# Editing a minibinder against a PAP2 family phosphatase

The target is a phosphatase PAP2 family protein from Cytophagales.

Target sequence: MAHHIRIILLLWLTSFPLFAQTAGDSIPTARRFPLKSFIVPATFIGGGAALLGHPTRAPFDQTGPISSADEYLRFGPYGLRVALQIAGIKPAIRLGDEIAVTVLSNVVMAGATESLKRTIHSTRPDGSDRRSFPSGHAAVAFTGAELLHQAYKHKSPWISVAGYAMATATAVLRVANNQHHWADVLAGAGIGIASVKITYAVYPVIKRKLQCRHRQPLNNT

The site consists of largely hydrophobic helices and neighbouring loops with several polar residues. The binder has 65 residues in three helices.

Starting binder: MSLEELIEAIKEDDPVAIVKYGFKLAKDMVREAAEENGLKNVDVVLEILDEEEEFMLELAKEAEQ

Predicted complex (target, then binder):
Amino acid sequence: MAHHIRIILLLWLTSFPLFAQTAGDSIPTARRFPLKSFIVPATFIGGGAALLGHPTRAPFDQTGPISSADEYLRFGPYGLRVALQIAGIKPAIRLGDEIAVTVLSNVVMAGATESLKRTIHSTRPDGSDRRSFPSGHAAVAFTGAELLHQAYKHKSPWISVAGYAMATATAVLRVANNQHHWADVLAGAGIGIASVKITYAVYPVIKRKLQCRHRQPLNNT
Amino acid sequence: MSLEELIEAIKEDDPVAIVKYGFKLAKDMVREAAEENGLKNVDVVLEILDEEEEFMLELAKEAEQ
Repeated sequence: MAHHIRIILLLWLTSFPLFAQTAGDSIPTARRFPLKSFIVPATFIGGGAALLGHPTRAPFDQTGPISSADEYLRFGPYGLRVALQIAGIKPAIRLGDEIAVTVLSNVVMAGATESLKRTIHSTRPDGSDRRSFPSGHAAVAFTGAELLHQAYKHKSPWISVAGYAMATATAVLRVANNQHHWADVLAGAGIGIASVKITYAVYPVIKRKLQCRHRQPLNNT
Repeated sequence: MSLEELIEAIKEDDPVAIVKYGFKLAKDMVREAAEENGLKNVDVVLEILDEEEEFMLELAKEAEQ
């Protein structure tokens, strides 16, 4: 029981953008995929998978139905990103590209989470179904937090902290509502972060390839 | 309220204020959900967020130097 809290705190410390910023996009000069930026989400996914044998034993008390507000909390980081744009705080990339990476990230995240739910068949703490691992709410929330991080890390890395705090609140509430084990939300968070990092790594290459199909003609010399 | 204060902190590029109001927004979201759902163990969630806020405030204060 207490060791799960220590694991959660350690993983939260490794997920905040200060750590990711020192290993992230600002320095990659290699020809290869930016593998160092995936250490944190890979650790979250691996840690979640390792915890599958350690279900939450003492579910939190719950005395009423889960409200629709709980269903909307996962979108908090998206709301913050939109609010910053309305307030005139300029994101790192233009709107068309931002929409594209948002859609692609969610497709990647949804594909990964759905595939795992269908193959793992983990039972929720309340016994309601066998789609516990990984948490879709956590995956959506951390996808949104990572999209916020990518959009505004040039302005301040502390904006990313706000997004991750909201995603953390969403994930912890899923456990408190007996909908997920800690393993589920940890893996969901890692999948959400990884999905965005994959999208940001491949989208510029895809866009550049489409533009480069109009190959610069050789000079007519 | 918390959102407006966070936006102002971001416009001023104030790391400590951004952390403070970012965590306040997250904690307010939890309190509102808990009130609507009658959740009993909300204090565990808020304690986790308080511990993360304390750590992040220390980092933000160092970054202002």

All structures and binding effects here, however plausible, are computed rather than measured. Each trial edits the best binder so far, called the parent sequence, and is compared with it.

## Trial 1: leucine in place of both Phe55 and Ala60

What do two new leucines in helix 3 do?

Result: Computed binding falls sharply. They keep their predecessors' partners, target Leu13 and Trp158 respectively, but binder Leu59 loses Trp158. Extra bulk at position 60 may crowd that ring.

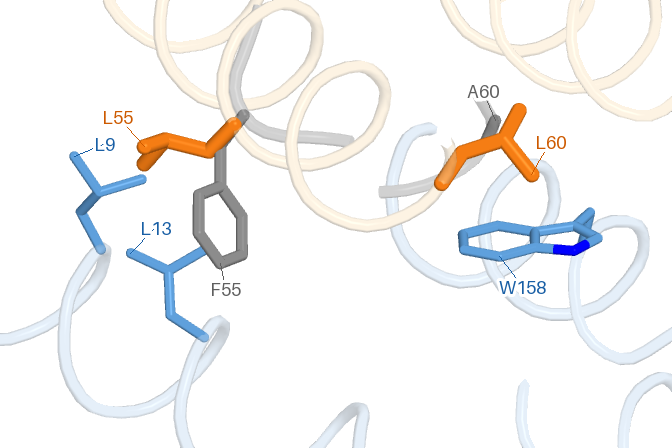
Leucine in place of Phe55 and Ala60, with old side chains gray, new ones orange, and target Leu9, Leu13 and Trp158 blue. Each close-up shows one of several predicted models, with close polar atoms joined by dashes; the text counts only contacts that most of the models share.

## Trial 2: isoleucine in place of Pro15 and Lys40, methionine of Glu36, leucine of Gly38

How do helix 2 and the following loop take more hydrophobic side chains?

Result: The variant is predicted to bind worse. Leu38 reaches target Ser68 and Ala69, but Ile40 only grazes the target, and binder Asn37 loses its hydrogen bond to target Ser67. The new packing may not repay those losses.

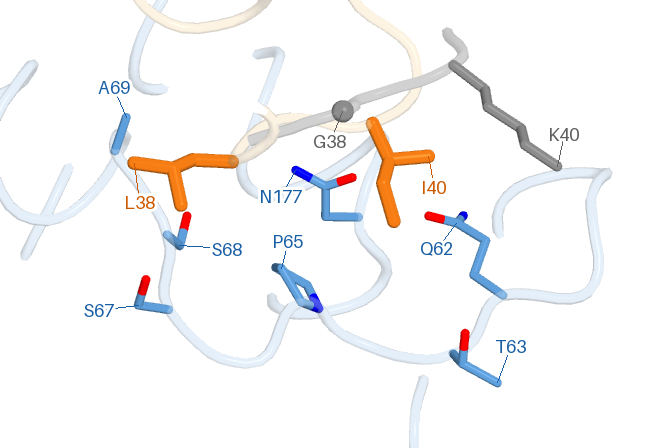
Isoleucine in place of Lys40 and leucine of Gly38 near target Thr63 and Ser68, with the old binder overlaid on the new pose.

## Trial 3: threonine in place of Leu6, valine of Lys40, methionine of Phe55

What follows from editing helix 1, the second loop and helix 3 together?

Result: The edits are predicted to be harmless, with no clear gain, and are not kept. Thr6 loosens from target Leu80 and Met55 leaves target Leu13. New packing, including binder Leu39 against target Leu173, may compensate.

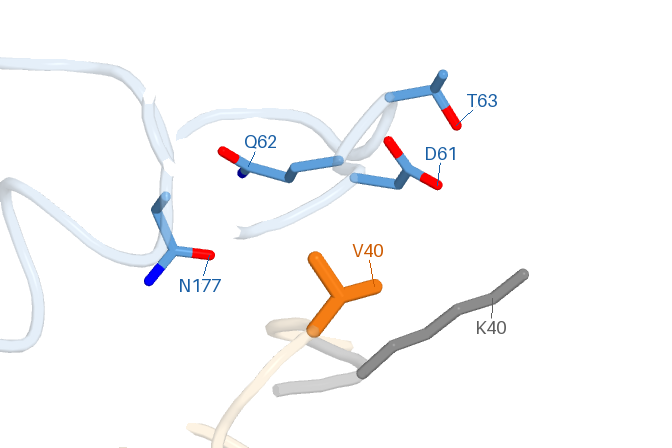
Valine in place of Lys40 near target Asp61, Gln62 and Thr63.

## Trial 4: tyrosine in place of Ile7 and Glu36, methionine of Val30

How do larger side chains fare in helices 1 and 2?

Result: They are predicted to destabilize the complex greatly, and no reliable pose emerges. Val30 rests against target Leu173 in the parent sequence; methionine may fit poorly there, though either tyrosine could also be responsible.

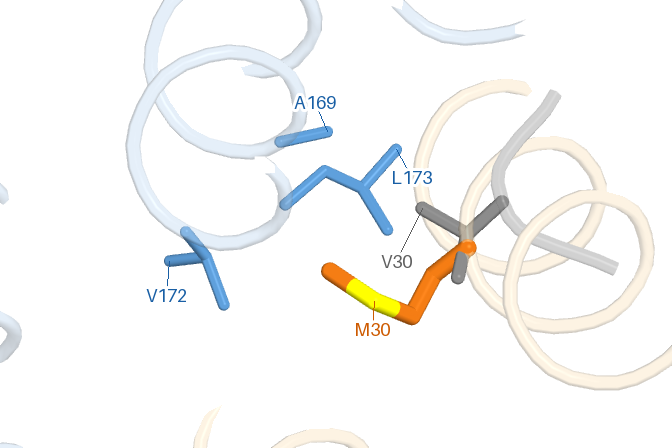
Methionine in place of Val30 near target Ala169, Val172 and Leu173.

## Trial 5: methionine in place of Phe23, serine of Val30, arginine of Leu49, phenylalanine of Leu59

Does this mixture suit helices 2 and 3?

Result: Predicted binding is far worse, with the binder's placement uncertain. Val30 normally meets target Leu173, and Leu49 meets target Thr168 and Ala169. Burying a hydroxyl and a charge on this mostly nonpolar surface is probably costly.

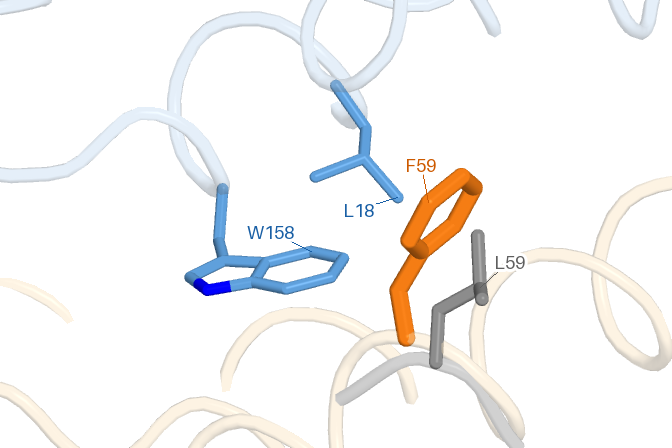
Phenylalanine in place of Leu59, overlaid on the earlier pose near target Leu18 and Trp158.

## Trial 6: methionine in place of Ile10, asparagine of Phe23, isoleucine of Met29, aspartate of Glu51

What happens when all three helices change?

Result: The variant is far inferior by the score and cannot be placed reliably. In the parent sequence, Ile10 nestles among target Leu84, Ile89, Lys155 and Ile159, while Phe23 covers target Val161 and Ala165. Small, polar asparagine seems a poor substitute for that ring, though its effect is not isolated.

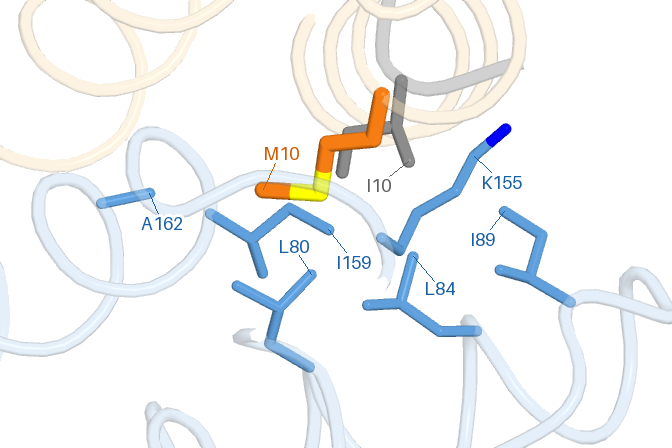
Methionine in place of Ile10, overlaid on the earlier pose near target Leu84, Ile89 and Ile159.

## Trial 7: phenylalanine in place of Ala26, valine of Leu39, asparagine of Glu51, glycine of Ala60

What if one helical alanine grows and another shrinks, alongside two other edits?

Result: Computed binding drops steeply, leaving no dependable pose. Ala26 lies against target Ala165 and Met166, where a ring may lack room. Glycine removes the methyl group touching target Trp158 and may loosen helix 3.

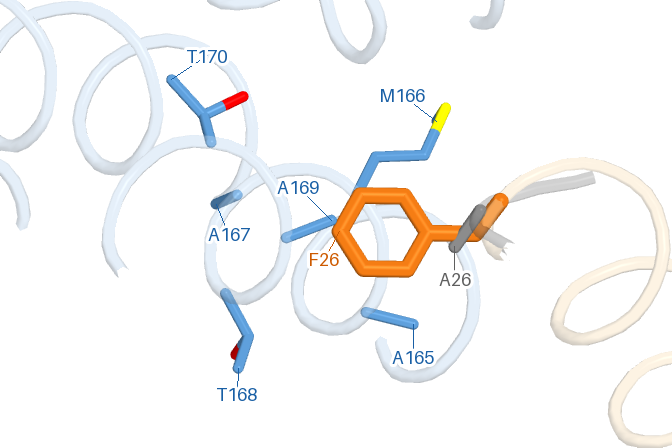
Phenylalanine in place of Ala26, overlaid on the earlier pose near target Ala165 and Met166.

## Trial 8: proline in place of Gly22, isoleucine of Glu52 and Phe55, valine of Leu59

How do proline in helix 2 and beta-branched residues in helix 3 behave?

Result: The set is predicted to be very harmful, and the pose is unresolved. Positions 52, 55 and 59 previously meet target Trp12, Leu13 and Trp158. Proline interrupts helical hydrogen bonding and beta branching disfavors helices, so the fold itself may suffer.

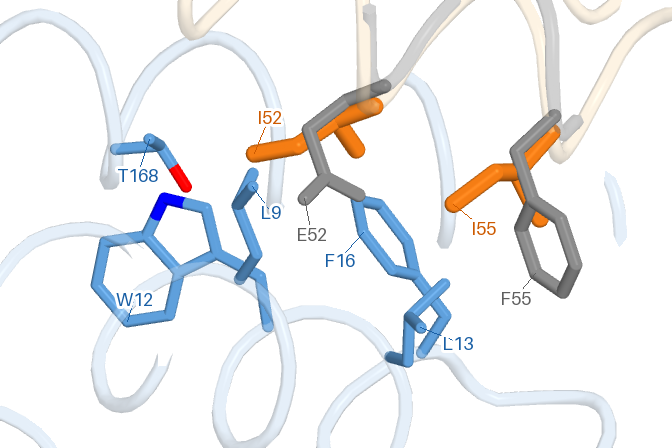
Isoleucine in place of Glu52 and Phe55, overlaid on the earlier pose near target Trp12 and Leu13.

## Trial 9: methionine in place of Ile18, alanine of Asn37, isoleucine of Glu52, phenylalanine of Met56

What do four nonpolar replacements in helices 2 and 3 bring?

Result: Computed binding goes down. Met18 adds target Ser156, and Phe56 trades target Phe16 for Leu13 and Phe19. Alanine cannot make Asn37's hydrogen bond to target Ser67, but the contacts single out no cause.

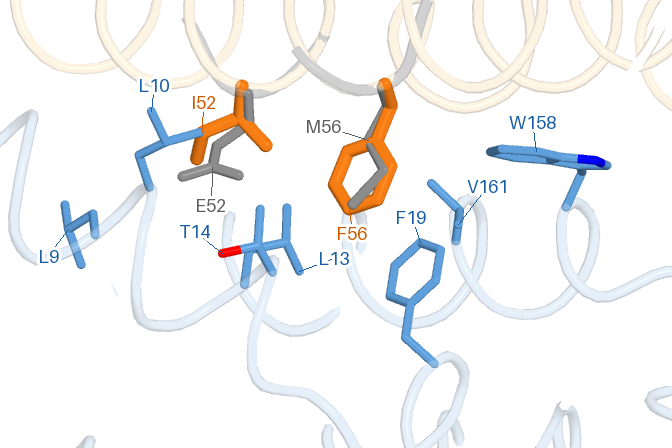
Phenylalanine in place of Met56 and isoleucine of Glu52 near target Leu13, Phe19 and Val161.

## Trial 10: valine in place of Leu49, leucine of Met56

Do two conservative edits in helix 3 matter?

Result: The pair is predicted to bind far worse, with no trustworthy pose. Leu49 originally reaches target Thr168 and Ala169, and Met56 reaches target Phe16 and Val161. Both replacements are shorter, suggesting that reach and shape matter alongside hydrophobicity.

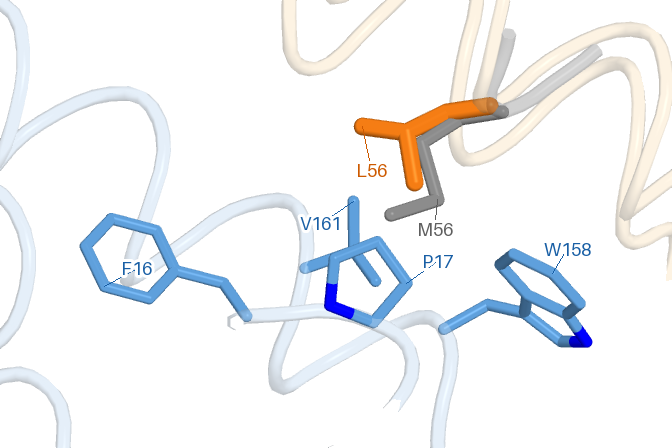
Leucine in place of Met56 near target Phe16, Trp158 and Val161.

## Trial 11: tyrosine in place of Pro15, asparagine of Ala33, proline of Gly38, glutamate of Lys40

How does this reworking of helix 2 and the following loop fare?

Result: It is predicted to destabilize the complex severely, leaving the new contacts unknown. Tyrosine replaces a compact ring against target Trp158, while proline may forbid a loop conformation that Gly38 allows.

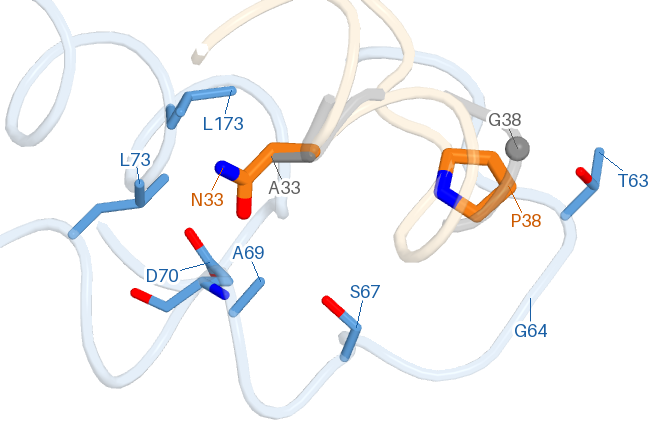
Asparagine in place of Ala33 and proline of Gly38, overlaid on the earlier pose near target Ser67 and Leu73.

## Trial 12: valine in place of Asp13, leucine of Asn37, isoleucine of Leu39, tryptophan of Met56

What comes of editing both loops along with helices 2 and 3?

Result: This design is much inferior by the score and has no convincing placement. Leucine cannot reproduce Asn37's hydrogen bond to target Ser67, and tryptophan may be too bulky beside target Phe16 and Val161.

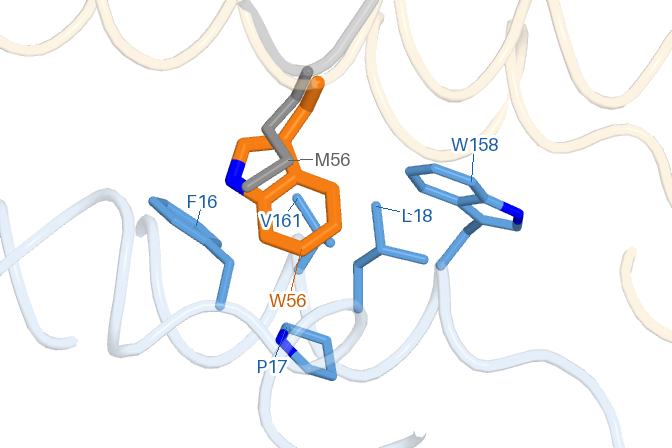
Tryptophan in place of Met56, overlaid on the earlier pose near target Phe16 and Val161.

## Trial 13: glutamine in place of Leu39, glutamate of Lys40, aspartate of Glu52

What do an amide and a charge reversal in the second loop do, with a shorter acid in helix 3?

Result: Computed binding goes up, and all three edits enter the parent sequence. Where Leu39 only brushes the target, Gln39 hydrogen bonds to target Ser67 and Asn177, a plausible source of the gain. Glu40 has no stable contact, and Asp52 keeps target Trp12.

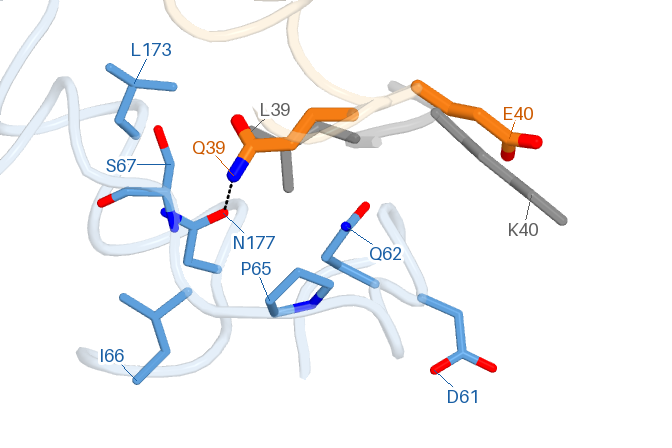
Glutamine in place of Leu39 and glutamate of Lys40 near target Asp61, Ser67 and Asn177.

## Trial 14: leucine in place of Gln39, methionine of Asp52 and Ala63

What if the loop's leucine returns and helix 3 gains two methionines?

Result: The combination is predicted to be very harmful. Met52 meets target Leu13 and Thr168, and Met63 meets target Trp158, but position 39 loses its hydrogen bonds. That loss may contribute in this setting, as may either methionine.

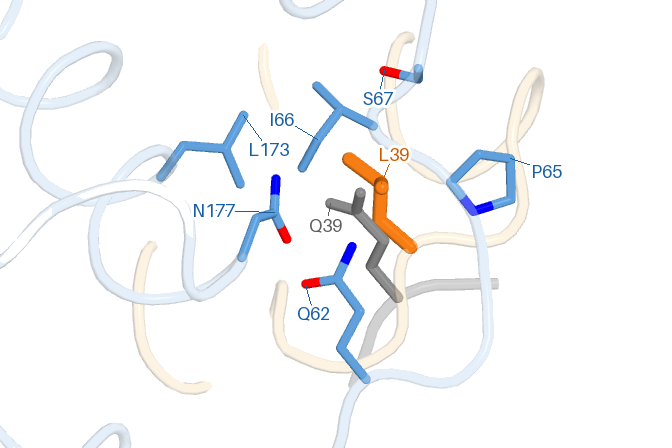
Leucine in place of Gln39 near target Ser67 and Asn177.

## Trial 15: methionine in place of Ile18, glutamate of Ala33, isoleucine of Gln39, alanine of Val45

How do edits to the second loop and both flanking helices combine?

Result: They are predicted to stabilize the complex, and all four carry forward. Ile39 gives up glutamine's hydrogen bonds, but Glu33 bonds to the backbone of target Tyr72 and Leu73, and binder Glu40 now bonds to target Thr63. These new anchors may outweigh the loss. Met18 adds target Ser156, while Ala45 retains target Val172 and Leu173.

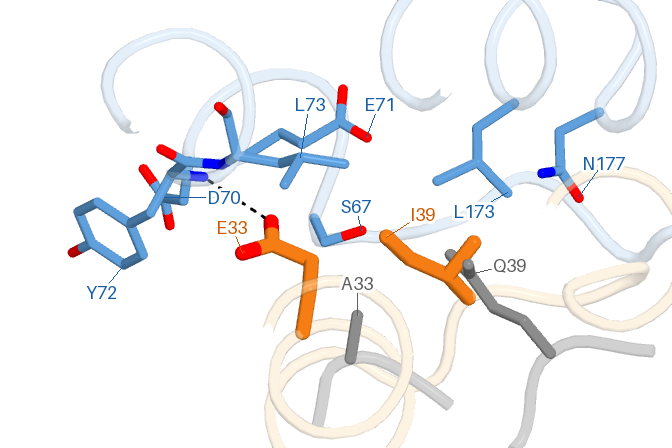
Isoleucine in place of Gln39 and glutamate of Ala33 near target Tyr72, Leu73 and Asn177, with the old binder overlaid on the new pose.

## Trial 16: serine in place of Asn37, valine of Ile48

What does trimming a side chain in each of helices 2 and 3 do?

Result: The variant is predicted to bind better, and both edits stay. Ser37 drops a faint contact with target Ser67, and Val48 keeps target Val172 while losing target Leu9. These contacts do not explain the gain.

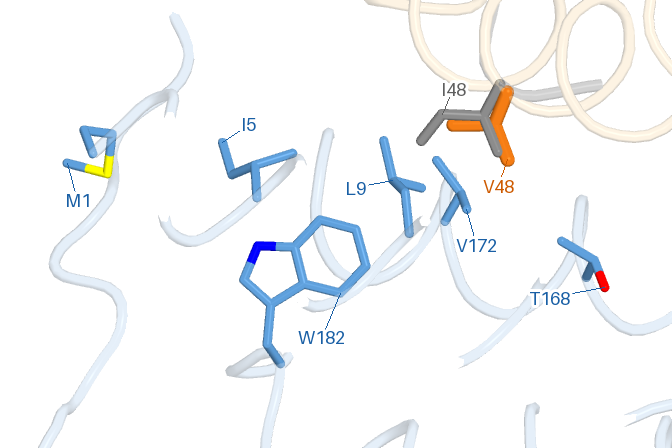
Valine in place of Ile48 near target Leu9 and Val172.

## The final design and what the target wants

The best design comes from trial 16 and is predicted to bind far better than the start, with a confidently modelled interface. It carries Met18, Glu33, Ser37, Ile39, Glu40, Ala45, Val48 and Asp52.

Final binder: MSLEELIEAIKEDDPVAMVKYGFKLAKDMVREEAEESGIENVDVALEVLDEDEEFMLELAKEAEQ

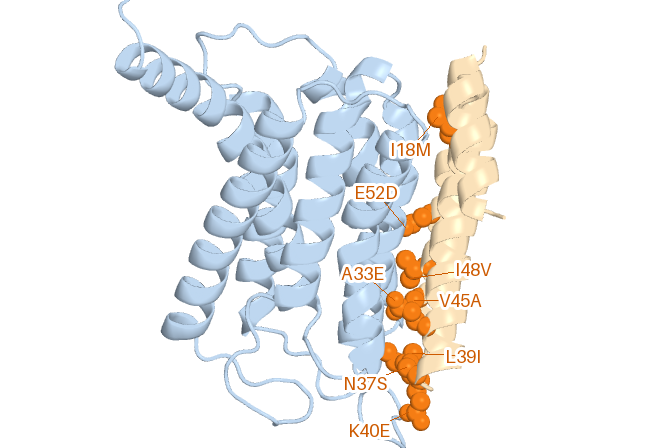
The final complex, with the target pale blue, the binder pale orange and side chains that differ from the start as orange spheres.

The predictions favor a closely fitted hydrophobic face. Binder Pro15, Met18, Val19, Met56, Leu59 and Ala60 surround target Trp158, while binder Ile10 sits against target Leu84, Ile89 and Ile159. Binder Phe23, Ala26, Met29 and Leu49 cover the target helix from Val161 to Ala169, and the compact Ala45 and Val48 meet target Val172.

At the polar edge, they favor hydrogen bonding side chains: binder Glu33 for the backbone of target Leu73, Glu40 for target Thr63, and Asn41 for the backbone of target Asp61 and Ala176.

Because every trial combines edits, the cautions are inferences. The predictions favor keeping binder positions 26 and 60 small, 23, 30 and 49 nonpolar, and methionine at 56, while avoiding new prolines in helix 2 or the loop after it.